Reshaping a minibinder against ribosomal protein L22

The target is 50S ribosomal protein L22 from Frankliniella fusca, or possibly one domain of it: MAYAFCDMQMLRGAKDEYVIKEFSLYSSQYDGSRGTTIFKPPYAETILTPEQRKRNTYISRHIHGLKWNSGTVPYEHLGDMIQDLLRDYNRIYVKGVEKLRLLLGYAPRTSWRTCV

The starting minibinder has 66 residues: GRVVEVPLERLDEEIKSREELRNLFGVPDPDSDEPIIGILKDEPSVVDDLSISSSGILRIEYHVRN

Here is the predicted structure of the unmutated complex.
Amino acid sequence: MAYAFCDMQMLRGAKDEYVIKEFSLYSSQYDGSRGTTIFKPPYAETILTPEQRKRNTYISRHIHGLKWNSGTVPYEHLGDMIQDLLRDYNRIYVKGVEKLRLLLGYAPRTSWRTCV
Amino acid sequence: GRVVEVPLERLDEEIKSREELRNLFGVPDPDSDEPIIGILKDEPSVVDDLSISSSGILRIEYHVRN
Repeated sequence: MAYAFCDMQMLRGAKDEYVIKEFSLYSSQYDGSRGTTIFKPPYAETILTPEQRKRNTYISRHIHGLKWNSGTVPYEHLGDMIQDLLRDYNRIYVKGVEKLRLLLGYAPRTSWRTCV
Repeated sequence: GRVVEVPLERLDEEIKSREELRNLFGVPDPDSDEPIIGILKDEPSVVDDLSISSSGILRIEYHVRN
């Protein structure tokens, strides 16, 4: 059985949506250092209001250290990476309900049982 | 609390042999390949911390729910 543990760090976008900045994967099929991907933002920071940028600065400073413009991987690759994860593993675990809901947004509705 | 340390490469074997781990992972049938996305369960055990070392050792700290 293939098990994956994943974690995500996020900022908030212009519509208050979660914007994934960092995706980390640990796999039972590898030695546990699968990898971490840091995504470029999906759009320019200038689309955010000053208040939205202030909130993201707070999150960056106090939670994970990642800034809006951090990252090297184009954001449009996020969906493909998550689909590869869903294809490669039968068991996928995250920390916390919000990250679970975010990941489930990419899952086919009829093929995955949730556990909470 | 309790601590489990398992190499990730042995995790499937440990879950098959240990009911405690099956309960933590929400897989009561060790032979099922039903796809699961989730959080580690909080009944009957509550996970307090989870980490994976650079050498691939999964460490779960948990306590049994009162």

The site centres on a target strand running from Arg91 to Lys95. Around it lie the target's aromatic Tyr3, Phe5 and Tyr26, its helical Val97, Leu100 and Leu103, and a loop from Ser111 to Cys115. Every structure and outcome here is a model's prediction, untested at the bench.

Each round swaps binder residues in the parent sequence, meaning the best design so far. The starting design has no reliable placement on the target, so its residues cannot be assigned contacts.

What does Glu9→His + Phe25→Leu do, removing a charge from the first helix and an aromatic ring from a loop? The pair ranks lower than the parent sequence and is dropped. This variant has no reliable placement either, so contacts cannot explain the result.

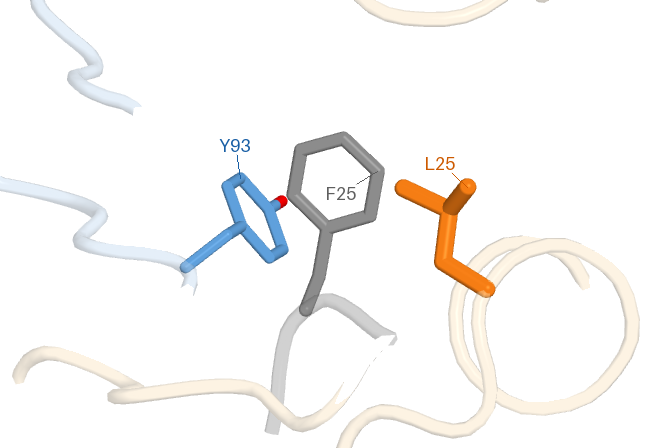
Phe25→Leu is shown with target Tyr93, with the old side chain in gray, the new one in orange and the target in blue. These views use one predicted model apiece and draw its polar contacts as dashes; the description keeps to bonds found in a majority of the models.

How about Leu11→Asn + Ser32→Val, which makes a helix position polar and a loop position hydrophobic? It is expected to hurt. The binder's position remains uncertain, and the parent sequence stays.

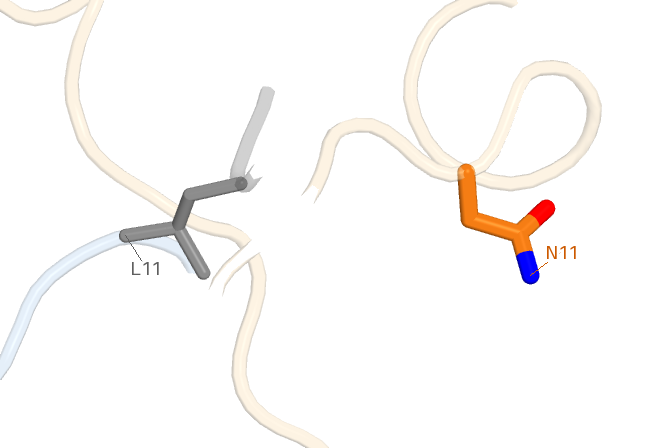
Leu11→Asn is shown with no target residue near enough to draw.

Does shifting the charge with Glu9→Leu + Ser53→Lys, in the first helix and third strand, make a difference? This more positive variant is expected to be a weaker binder and is set aside, with no dependable interface to say why.

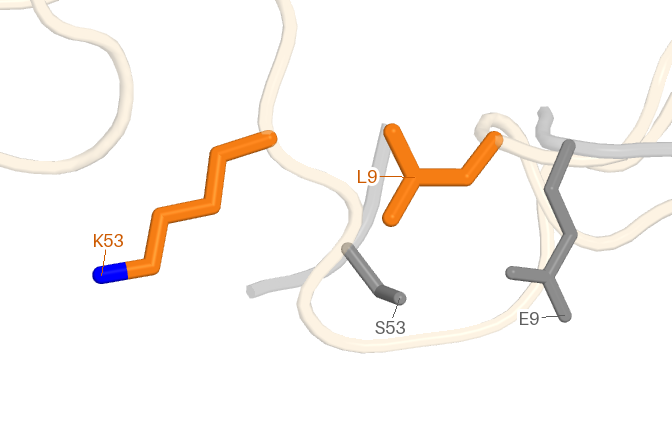
Glu9→Leu and Ser53→Lys appear without any nearby target residue.

What if two strand glycines gain side chains through Gly38→Glu + Gly56→Leu? The change is predicted to be harmful. Glycine fits where larger residues cannot, but without a settled pose, crowding is only a guess.

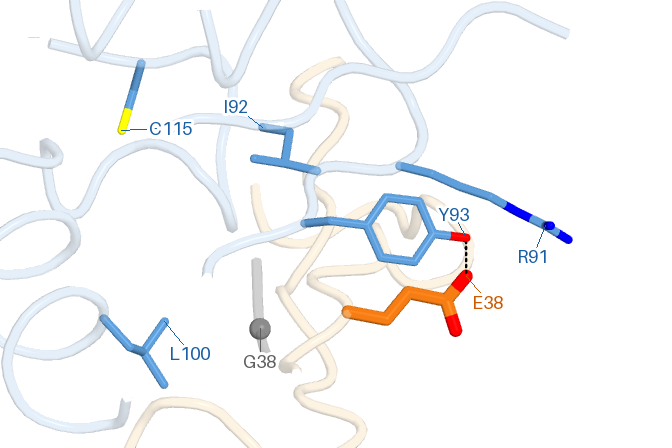
Gly38→Glu is shown among target Arg91, Ile92, Tyr93, Leu100 and Cys115.

How does Leu11→Asn + Leu58→Ile fare, pairing the earlier helix swap with a reshaped side chain in the fourth strand? It too ranks lower, with no clear docking. Asparagine suits helices less well than leucine, which might matter in both rounds.

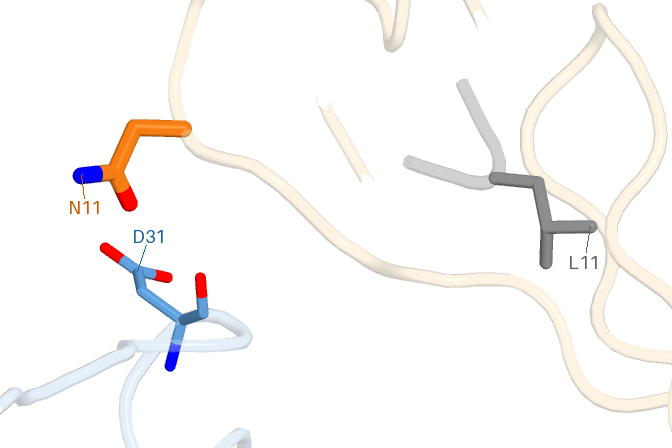
Leu11→Asn is shown with target Asp31.

Can an aspartate move from the first helix to a loop, as in Asp12→Gly + Ser32→Asp? The move is expected to hurt. Glycine may loosen the helix, though there are no trustworthy contacts to consult.

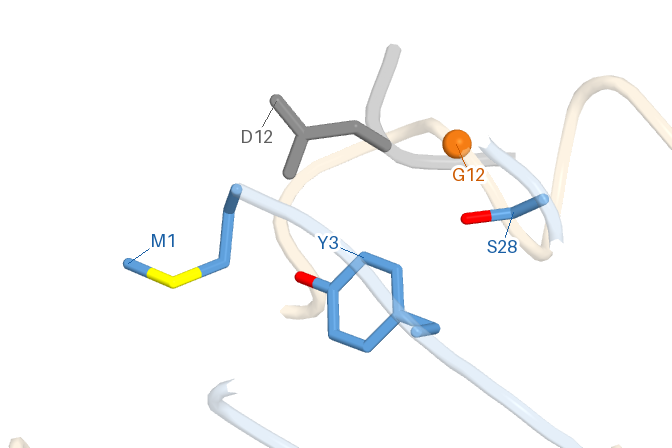
Asp12→Gly appears with target Met1, Tyr3 and Ser28.

What comes of putting neutral polar residues in the loops with Phe25→Ser + Glu34→Asn? A weaker binder is expected. Its placement is unresolved, and the starting design remains the parent sequence.

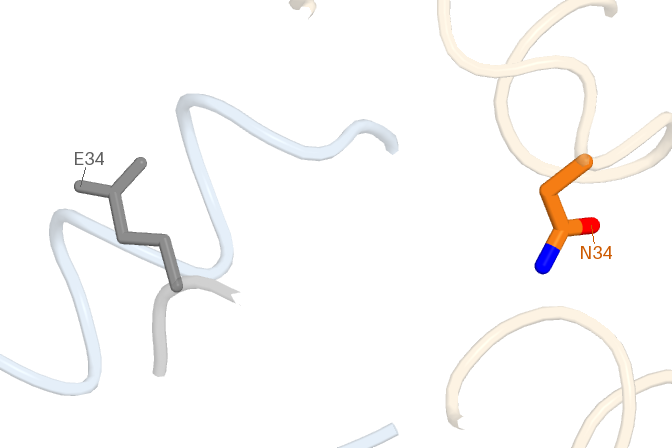
Glu34→Asn is shown with no target residue in drawing range.

Would Glu34→Trp + Pro35→Thr, adding a large ring and freeing the backbone just before the second strand, change the picture? The variant ranks lower. The added hydrophobic surface brings no definite pose.

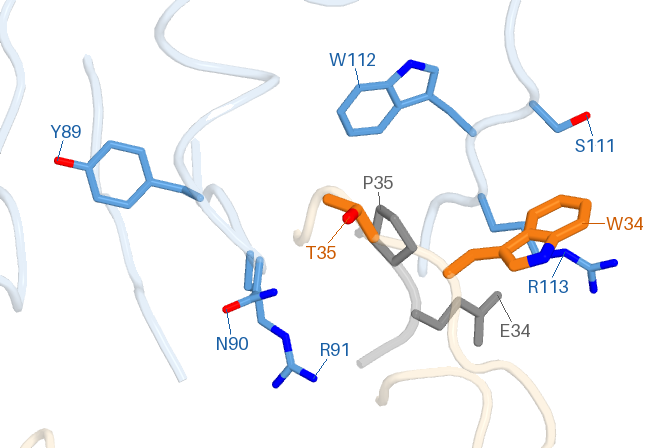
Glu34→Trp and Pro35→Thr are shown with target residues including Asn90, Arg91, Trp112 and Arg113.

What about trading two acids for hydrophobic residues with Asp12→Ile + Asp33→Leu? This helix and loop pair is predicted to be harmful, again without an interface firm enough to interpret.

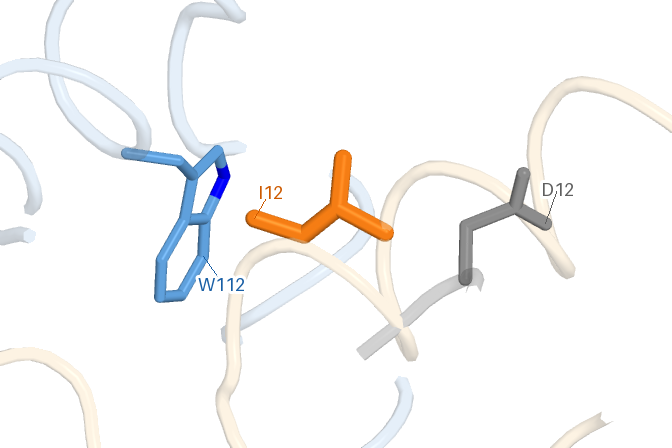
Asp12→Ile appears with target Trp112.

Do the loops accept an aromatic ring and an extra methyl group from Lys41→Tyr + Ser54→Thr? The swaps are expected to hurt, for reasons the uncertain pose cannot reveal. The parent sequence is unchanged.

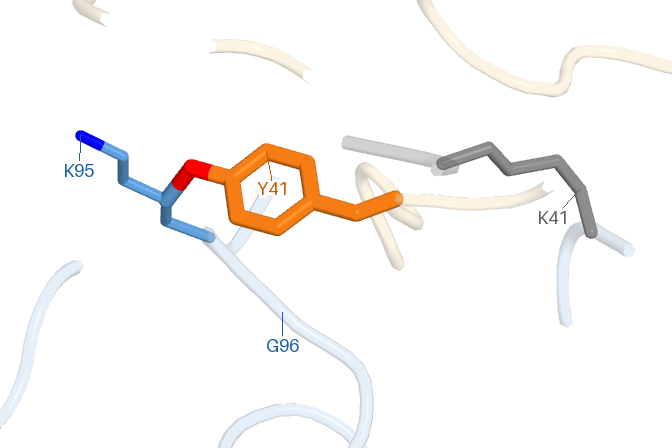
Lys41→Tyr is shown with target Lys95 and Gly96.

What follows from Ile36→Pro + Leu50→Ile, in the second and third strands? The design ranks lower and has no settled position. Proline lacks the backbone NH used in strand pairing, a possible cause that this pair cannot isolate.

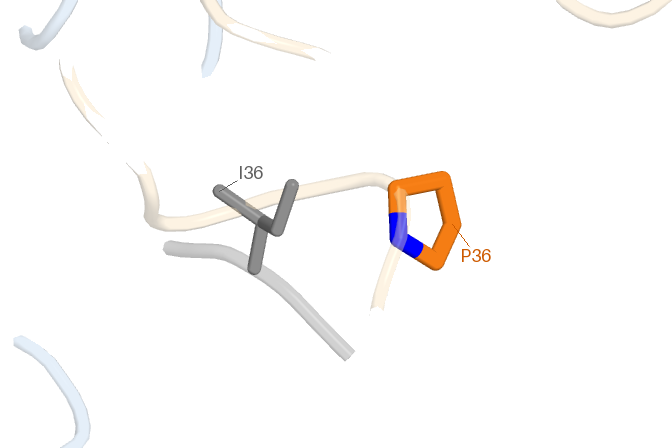
Ile36→Pro appears with no target residue close by.

And what of Gly26→Phe + Leu50→Ile, which joins the same third-strand swap to an aromatic ring in a loop? It ranks far higher and becomes the parent sequence. The binder now docks in a well-defined way, with Phe26 against target Cys115 and Ile50 against target Phe5. Hydrophobic contacts at separate spots plausibly fix its orientation, although neither swap is tested alone.

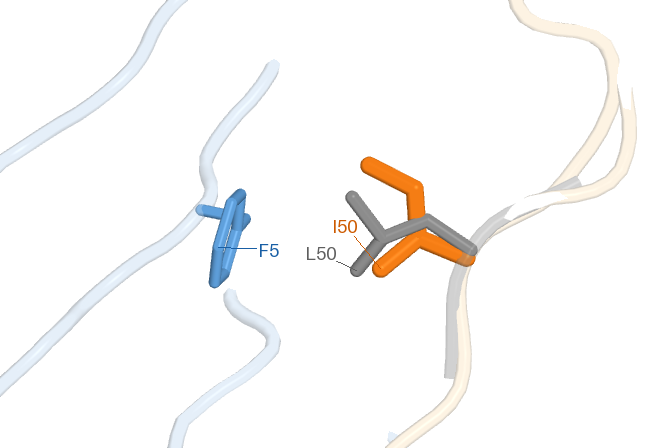
Leu50→Ile is shown with target Phe5.

What happens with Asp12→Glu + Ile39→Phe? Binder Asp12 rests against and hydrogen-bonds to target Tyr3 and forms a salt bridge with target Arg91, while Ile39 nestles among the target's Gly96, Val97, Leu100 and Cys115. The variant is expected to be a much weaker binder and is discarded. Its docking is no longer reliable. Glutamate keeps the charge but may overreach its partners, and a rigid ring may not fit where isoleucine does.

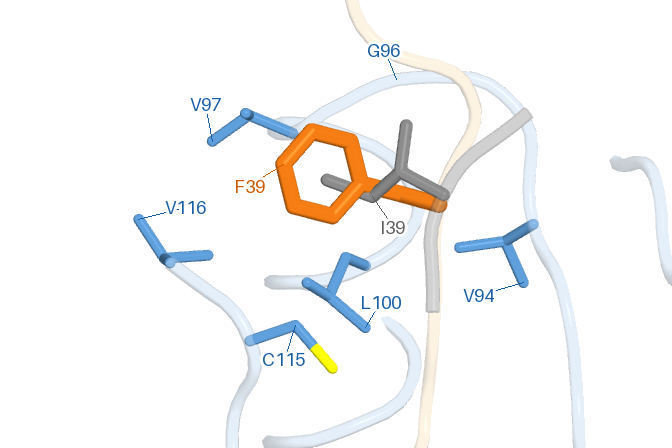
Ile39→Phe is shown among target Val94, Gly96, Val97, Leu100, Cys115 and Val116.

How does Leu24→Ile + Ile36→Thr compare? Leu24, in the second helix, has no lasting contact with the target. Ile36 pairs its backbone with target Asn90 and Ile92 and leans on target Arg91. The swaps are expected to help, and both enter the parent sequence.

Thr36 keeps those contacts and adds target Arg113, while Ile24 stays out of the interface. Elsewhere, binder Leu11 now meets target Tyr93, Asp12 hydrogen-bonds to that tyrosine, and Ile37 reaches target Thr114, though Pro28 loses target Cys115. Threonine retains the branched shape that strands favor, and its polarity may suit the neighboring arginines, but Ile24 could also contribute indirectly.

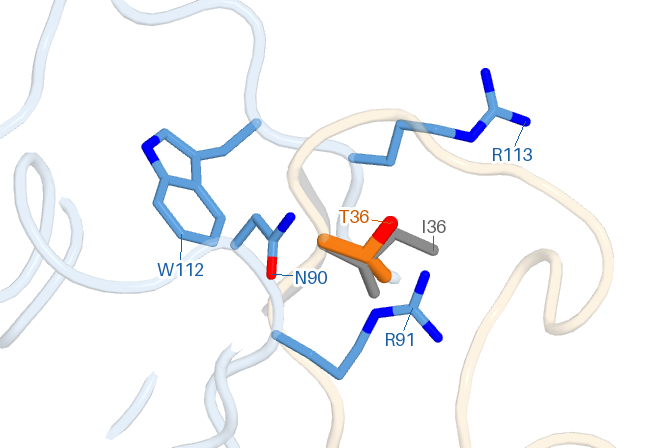
Ile36→Thr appears with target Asn90, Arg91, Trp112 and Arg113.

What does the second strand make of Ile37→Leu + Ile39→Tyr? Ile37 lies against the target's Ile92, Leu100, Leu103, Trp112 and Thr114, and Ile39 occupies the patch around target Val97. The pair ranks far lower and is not kept.

Leu37 gains target Leu104 but loses Leu103 and Thr114, and Tyr39 exchanges target Cys115 for Val116. Binder Thr36 loses target Arg113, while Pro28 regains target Cys115. These shifts suggest that the surface needs a particular shape as well as hydrophobicity, though either swap could be responsible.

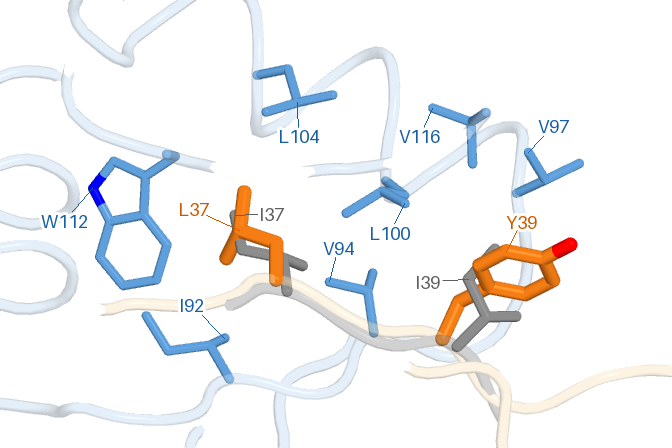
Ile37→Leu and Ile39→Tyr are shown with target Ile92, Val94, Val97, Leu100, Leu104, Trp112 and Val116.

Does Asp33→Ile + Ser54→Ala matter? Both sit in loops, where Asp33 only grazes target Met1 and Ser54 has no consistent partner. The pair is predicted to be helpful and is carried forward. Ile33 still just brushes target Met1, and Ala54 lightly meets target Asp31. Meanwhile, binder Asp29 loses its salt bridge to target Arg113, and Ile52 loses contact with target Ser27. These contacts do not explain the gain.

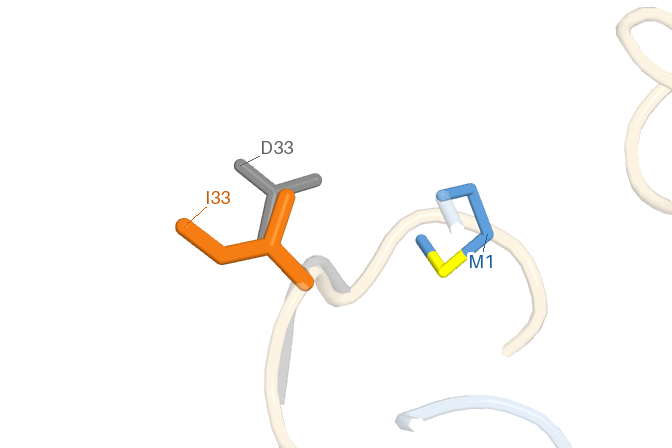
Asp33→Ile is shown with target Met1.

Where does Ser32→Gln + Gly38→Leu lead? Ser32 has a backbone hydrogen bond with target Arg91, and Gly38 pairs backbone to backbone with target Ile92 and Val94. A much weaker binder is expected, so the parent sequence stands. The variant has no dependable pose. A side chain at position 38 may obstruct strand pairing, which would also fit the earlier glutamate result, though both came with another swap.

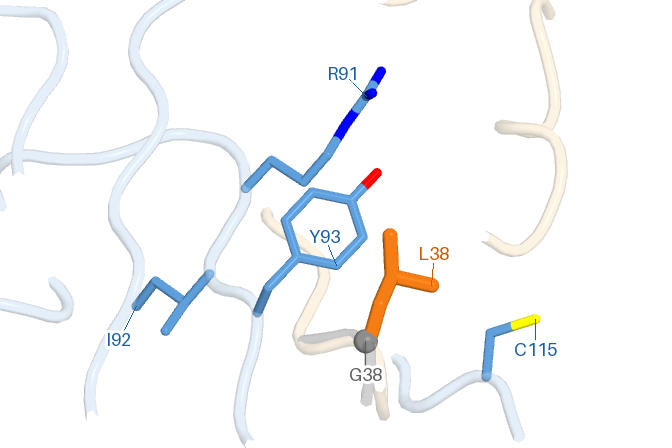
Gly38→Leu appears among target Arg91, Ile92, Tyr93 and Cys115.

What is the effect of Leu11→Ile + Ile39→Tyr? Leu11 touches the target's Tyr3, Phe5 and Tyr93, while Ile39 still sits among target Gly96, Val97, Leu100 and Cys115. The change is predicted to be very harmful and is dropped. The binder's placement becomes uncertain. Every variant with an aromatic residue at position 39 ranks far lower, suggesting limited room there, although Ile11 may also disturb the helix or its fit.

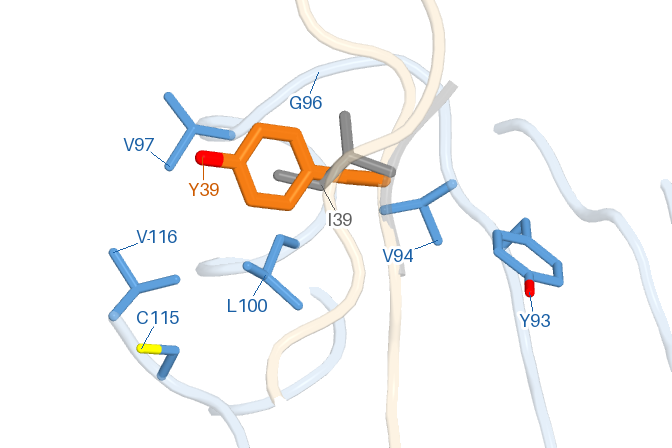
Ile39→Tyr is shown with target residues including Gly96, Val97, Leu100 and Cys115.

What if Ile33→Asp + Thr36→Ile restores two starting residues? Ile33 skims target Met1, and Thr36 pairs with target Asn90 and Ile92 while touching target Arg91 and Arg113. The result ranks far lower than the parent sequence. The binder docks differently, with Ile36 against target Phe5, Tyr93 and Lys95, and Asp33 without a steady partner. Both residues were compatible with the earlier strand pairing before Ile24 and Ala54 arrived, so their effect probably depends on the surrounding sequence.

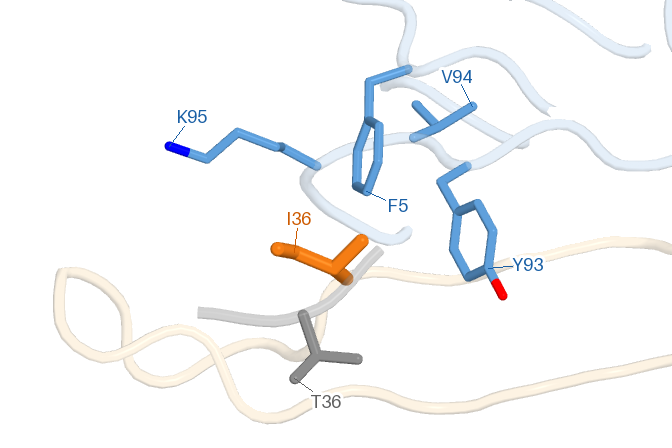
Thr36→Ile appears with target Phe5, Tyr93, Val94 and Lys95.

The best design overall carries Leu24→Ile + Gly26→Phe + Asp33→Ile + Ile36→Thr + Leu50→Ile + Ser54→Ala. It ranks far higher than the start and has a confidently predicted interface: GRVVEVPLERLDEEIKSREELRNIFFVPDPDSIEPTIGILKDEPSVVDDISISASGILRIEYHVRN

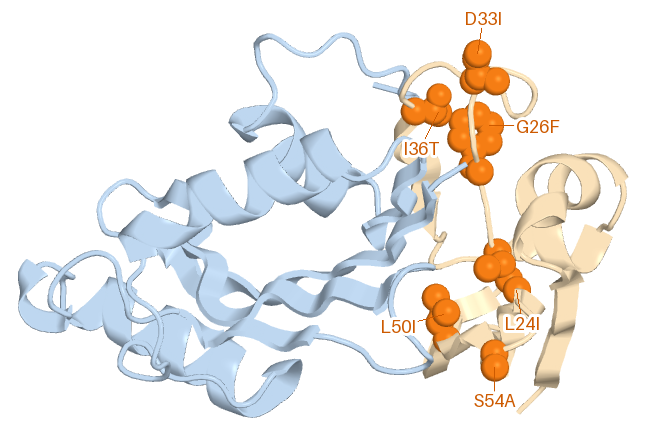
The final complex shows the target in pale blue and the binder in pale orange, with side chains that differ from the start as orange spheres.

For this target, the predictions favor a binder strand, here residues 36 to 40, that pairs with the target backbone from Asn90 to Gly96. They favor threonine at 36 beside the target's arginines, glycine at 38 where the backbones meet, and isoleucines at 37 and 39 on the hydrophobic surface around target Leu100.

Around that strand, the favored design covers target Phe5 with aliphatic Leu8, Leu11, Ile50 and Leu58, sets Phe25 against target Phe5 and Tyr93, and places Phe26 on target Cys115. Short acidic side chains supply the salt bridges, from Asp12 to target Arg91 and from Asp49 to target Arg34.

Because the swaps come in pairs, warnings about single positions remain inferences. The predictions argue against aromatic rings at 39, larger residues at 38 and proline in the pairing strand, and against assuming that a similar side chain can stand in for Leu11, Asp12 or Ile37.